User: How does a nanobody grip a surface that mixes charged, polar and greasy side chains? The target is phosphotyrosine protein phosphatase I domain-containing protein, from Acalyptratae.

Target: MKILFVCLGNTCRSPMAESVMEHLIQKHQLHDWHTDSAGLRDWNVGREPQGRAQHLLQQHGLKSRHLSRLITSQDFYDFDYILGMDSENLKELQQMANSLRPQPHCKILLLGSFLERKEDEIIPDPYFSQGMGGFHSAYLQINESCEAFVKKHRDDNNGS

Starting nanobody: QVQLQESGGGLVQPGGSLRLSCAASGTLFRISSLGWYRQAPGKERELVASIDSSGITYYAESVEGRFTISRDNVKNTLYLQMNSLKPEDTAMYYCRDAFTNSWGQGTQVTVSS

This is the structural model for those sequences.
Amino acid sequence: MKILFVCLGNTCRSPMAESVMEHLIQKHQLHDWHTDSAGLRDWNVGREPQGRAQHLLQQHGLKSRHLSRLITSQDFYDFDYILGMDSENLKELQQMANSLRPQPHCKILLLGSFLERKEDEIIPDPYFSQGMGGFHSAYLQINESCEAFVKKHRDDNNGS
Amino acid sequence: QVQLQESGGGLVQPGGSLRLSCAASGTLFRISSLGWYRQAPGKERELVASIDSSGITYYAESVEGRFTISRDNVKNTLYLQMNSLKPEDTAMYYCRDAFTNSWGQGTQVTVSS
């Protein structure tokens, strides 16, 4: 299972999601699972995750050394899932996929769509929020969504 | 498939101007990060200018204030306006689409008296 998390700048939501998923992969010994993250804008290419995102990860015993990068056309062929954070991410990802030939087979969904509560399926961009509140909320949604994703697909990989 | 075609190169005197164009065939031009690169004989290809999908630009120090990058999302065309040209600007100029990692074939710019 290869999973790519995508947000706009690749410094807040998607690196947090990558770090959470990497932890779950190790915790559940999913040896053939891989994860990465990318952005839709080049504003922060080459930068580490935003300080508030790093702080939250550290509070949960996690870290990220990811350097921001743009999504490329090759990502649509390399990953089984490309997971956006909000509706604008999803729209752009689908437009990219629709332009590619041969048509990629990756599944393009919202990360939050794995939650039971549809009101929480959008993970808002916390970048312009003040303080830690927006980042705390995004982290909780990301963590719950990643756990739900693993639960749904782990049984498929354990189908011996 | 994505194809990129540069045009507008040529021979110009020092202090002159040229406008390069890069026409893109199809696809996700509007959301791509685009750039102009150049390569002089015996040197490595270097980034000259870039423009992202939101219109934010970057320029190499050697061209800042003299070159202007722009994009037309209706015509799917990337431009480089080059003013106050110097002999050290002589190079093959390439456009690139970072999303597809696609390059054009290049257009020669020669600045010589």

Reply: It has to bury greasy groups while finding partners for any polar groups it covers. All structures and binding effects here are computed, not measured, and reflect how a structure prediction model rates the interface. Numbering runs sequentially along each chain.

User: What does I31A do in the binder's CDR1?

Reply: The starting design has no reliable pose, so I31 has no assignable contacts. The mutant is inferior by the score and also lacks a pose, leaving the cause unclear.

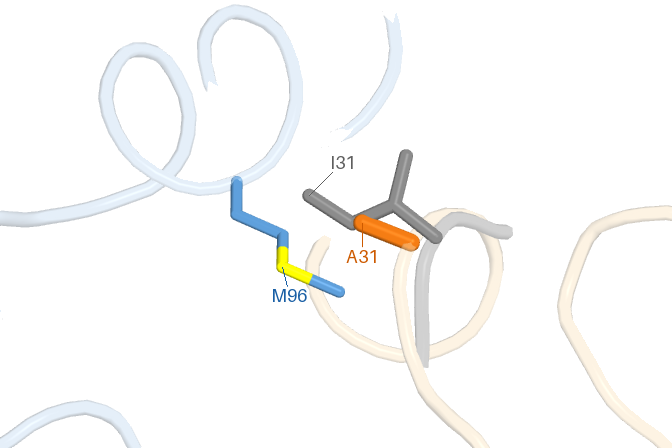
I31A near target M96, with the old side chain gray, the new one orange and target residues blue. Each close-up shows one of several predicted models, with close polar atoms joined by dashes; the text follows the consensus of the predictions, so the two can differ.

User: And S53D, in CDR2?

Reply: S53 likewise has no established partner. Adding the negative charge is computed to be unfavorable, with no dependable structure to explain why.

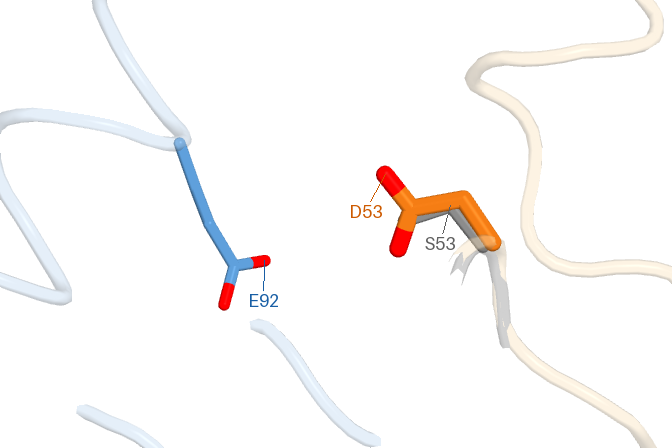
S53D near target E92.

User: What about S33G/D52L, spanning CDR1 and CDR2?

Reply: Neither old residue has defined contacts. This pair is inferior by the score, and its placement stays uncertain. The starting design remains the parent.

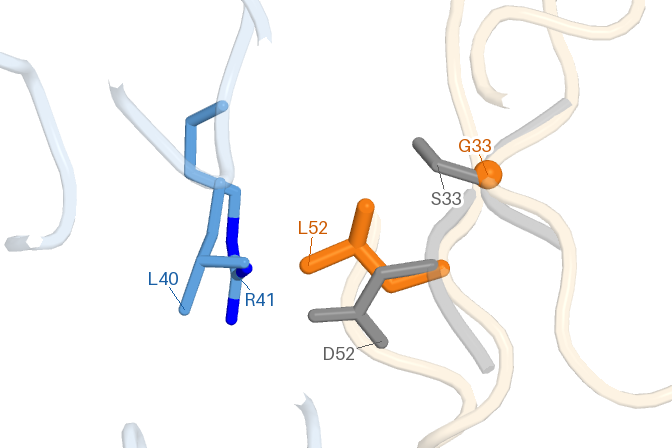
S33G/D52L near target L40 and R41.

User: And S33I/D52Y, at the same positions?

Reply: From that same unplaced serine and aspartate, the change is computed to be favorable, and the mutant becomes the parent. A pose emerges: binder I33 rests against target L70 and M96, while binder Y52 lies against target R41 and hydrogen-bonds to D42 and W43. Isoleucine plausibly suits the greasy patch and tyrosine the more polar loop, though their contributions cannot be separated.

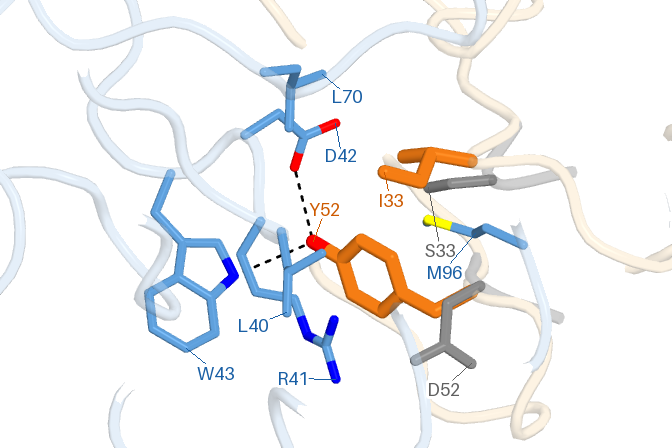
S33I/D52Y with target R41, D42, W43, L70 and M96.

User: How does I31Q/N101E fare?

Reply: Binder I31 now sits against M96 and S99 on a target helix, while binder N101, in CDR3, has no consistent partner. The mutant is far inferior by the score and loses its pose. A polar glutamine may sit poorly beside methionine, but the new glutamate could also be responsible.

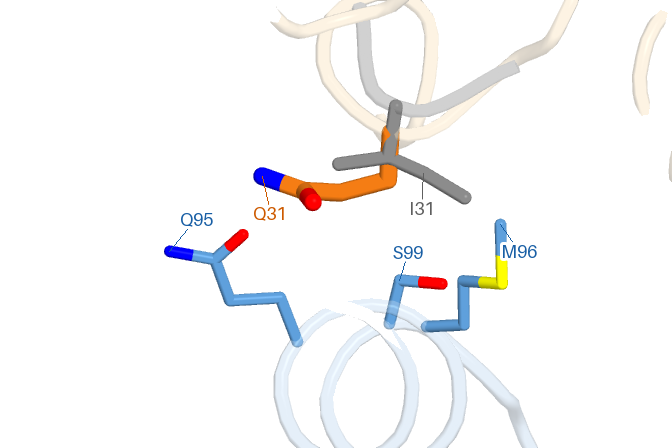
I31Q with target Q95, M96 and S99.

User: What about I31L alone?

Reply: It replaces the same contact with target M96 and S99, and is computed to be strongly unfavorable. No reliable pose survives. Leucine is just as greasy but branches farther from the backbone, so shape probably matters here.

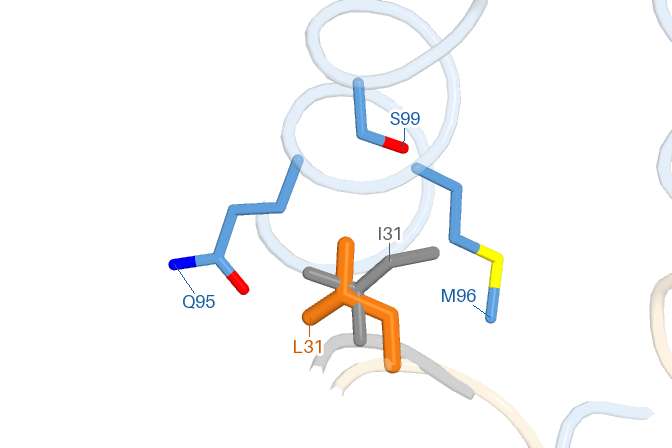
I31L with target Q95, M96 and S99.

User: And L28K/S50A?

Reply: Binder L28, in CDR1, touches target S99 and L100; binder S50, in CDR2, hydrogen-bonds to target D42. By the score this mutant is far inferior, with no settled pose. Charging a greasy contact or deleting a bonding hydroxyl could each account for that.

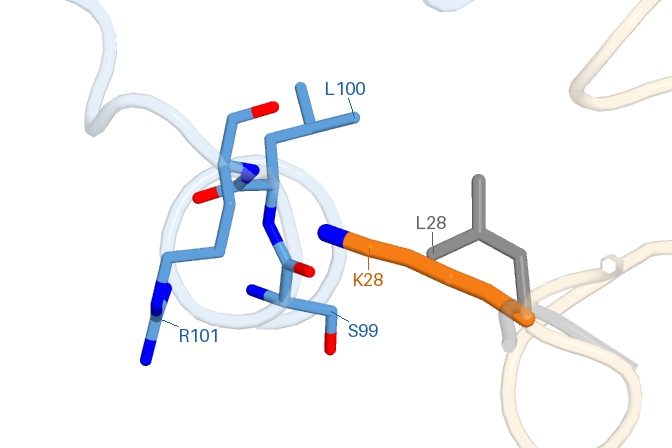
L28K near target S99, L100 and R101.

User: What happens with Y52R?

Reply: The parent's tyrosine engages target R41, D42 and W43. Replacing it is computed to be highly unfavorable, and the placement becomes uncertain. Arginine might pair with target D42, but it lacks the ring and would bring positive charge near target R41.

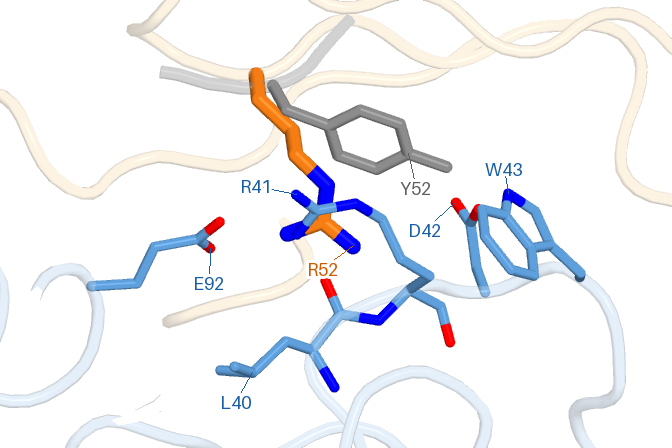
Y52R near target R41, D42, W43 and E92.

User: And I31F/F99Y?

Reply: Binder I31 touches target M96 and S99. Binder F99, in CDR3, nestles among target T72, S73, F76, M96 and L100, with a backbone-to-backbone hydrogen bond to S73. The pair is far inferior by the score and has no trustworthy pose. Bulk at binder 31 or a buried hydroxyl at binder 99 may be the trouble.

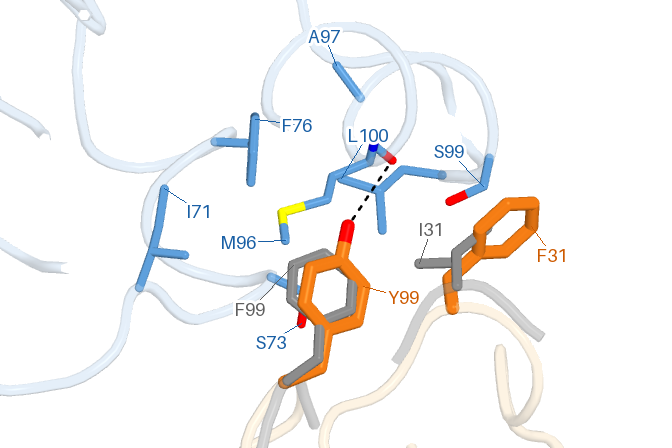
I31F/F99Y with target S73, F76, M96, S99 and L100.

User: What does I31V do?

Reply: It shortens the side chain that meets target M96 and S99. The swap is computed to be favorable and joins the parent. Binder V31 keeps only the contact with target S99, so added packing is not the explanation. Valine shares isoleucine's branching next to the backbone and may fit with less crowding.

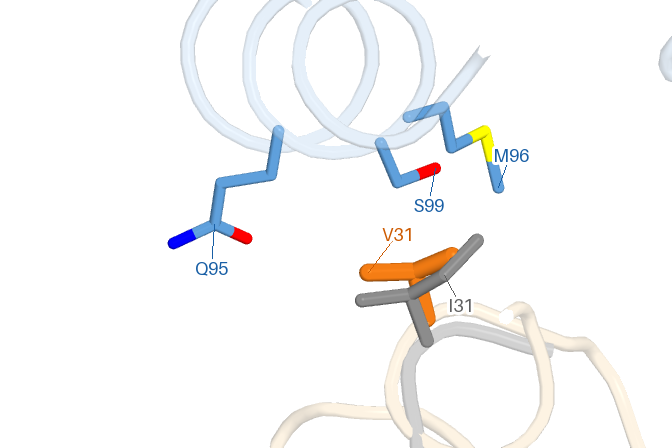
I31V with target Q95, M96 and S99.

User: How about I33V/Y52F?

Reply: Binder I33 lies against target L40, L70 and M96, and binder Y52 still bonds to target D42 and W43. The mutant comes out far inferior by the score, without a reliable pose. Phenylalanine lacks the bonding hydroxyl and valine reaches less far; either loss could matter.

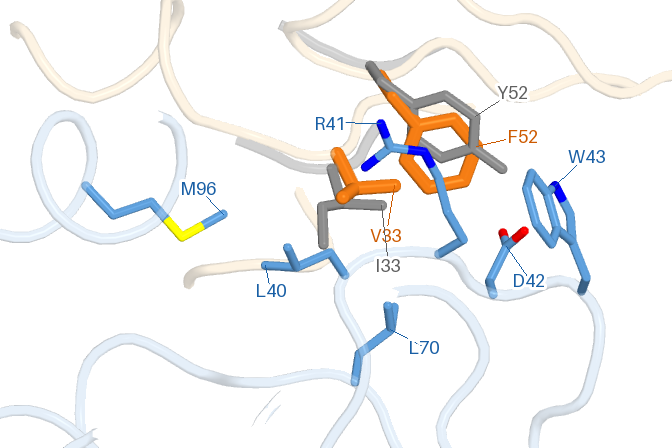
I33V/Y52F with target L40, R41, D42, W43, L70 and M96.

User: And F99L?

Reply: The binder's ring contacts target T72, S73, F76, M96 and L100. Leucine is superior by the score and is carried forward. It settles against target I71, T72 and M96, keeps the backbone-to-backbone bond with S73 and adds a second hydrogen bond to that residue. The smaller side chain may let CDR3 seat better, despite giving up target F76 and L100.

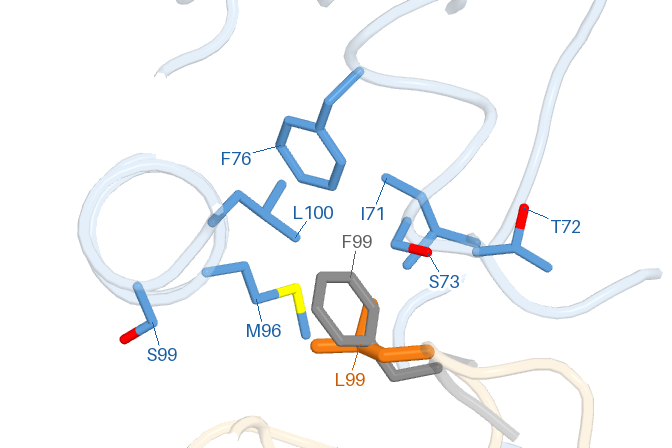
F99L with target I71, T72, S73, F76, M96 and L100.

User: What about N101Y?

Reply: Binder N101 only grazes target T72. Tyrosine here is computed to be unfavorable, so the parent stands. The ring makes the same glancing contact, which leaves the decline unexplained.

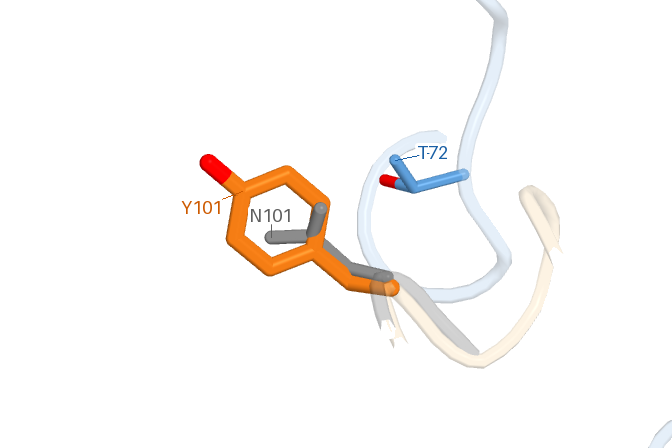
N101Y with target T72.

User: And Y52A?

Reply: Binder Y52 leans on target R41 and bonds to D42 and W43. Alanine is far inferior by the score, and the pose is lost. A methyl group offers neither ring nor hydroxyl, which suggests that tyrosine anchors the binder to this loop.

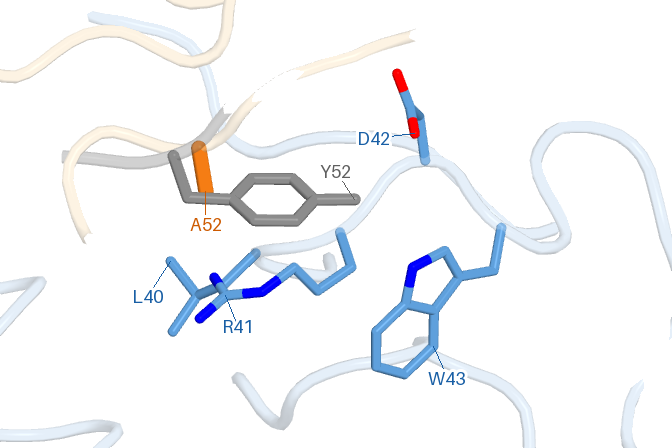
Y52A with target L40, R41, D42 and W43.

User: What does I56V/A98G do?

Reply: Binder I56, in CDR2, has no lasting contact, and binder A98, in CDR3, rests on target L70. Together the swaps are computed to be favorable, and both are kept. Binder V56 still has no steady partner, G98 only brushes target L70, I71 and T72, and binder L99 loses its second bond to target S73. These contacts do not explain the gain, and neither swap can be credited alone.

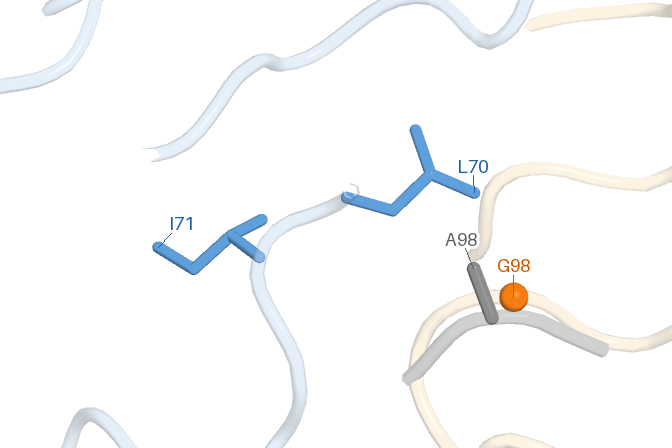
A98G with target L70 and I71.

User: Which design is best overall?

Reply: The one carrying I31V/S33I/D52Y/I56V/A98G/F99L. It is far superior to the start by the score and has a confidently predicted interface.

Final nanobody: QVQLQESGGGLVQPGGSLRLSCAASGTLFRVSILGWYRQAPGKERELVASIYSSGVTYYAESVEGRFTISRDNVKNTLYLQMNSLKPEDTAMYYCRDGLTNSWGQGTQVTVSS

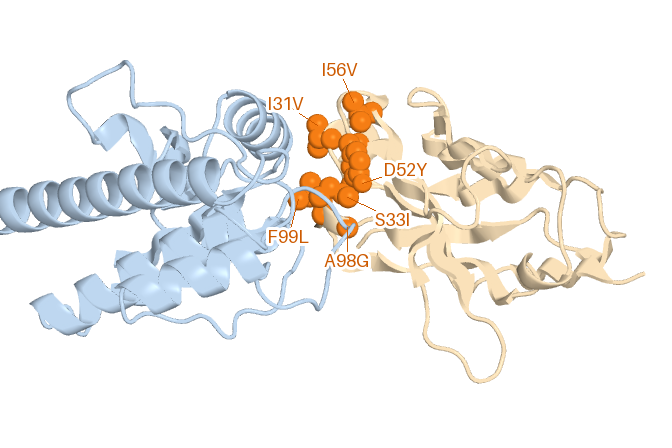
The final complex, with the target pale blue, the binder pale orange and changed side chains as orange spheres.

User: So what does this target want?

Reply: The predictions favor compact greasy side chains around target M96: binder I33 reaching target L40 and L70, binder V31 now meeting target Q95, M96 and S99, and binder L99 with its backbone bonded to target S73. Binder L28 extends this patch to target S99 and L100.

At the target's R41–W43 loop, they favor a ring and hydroxyls. Binder Y52 and S50 supply the hydrogen bonds, while the binder's framework L47 and CDR2 Y58 cover target D42 and W43, respectively. Neither of those last two is tested by a swap.

The predictions argue against leucine at binder 31, arginine or alanine at binder 52, and tyrosine at binder 101. Polar or aromatic residues at binder 31, lysine at 28, tyrosine at 99, valine at 33 and hydroxyl loss at 50 or 52 are also suspect, though that evidence comes from paired swaps.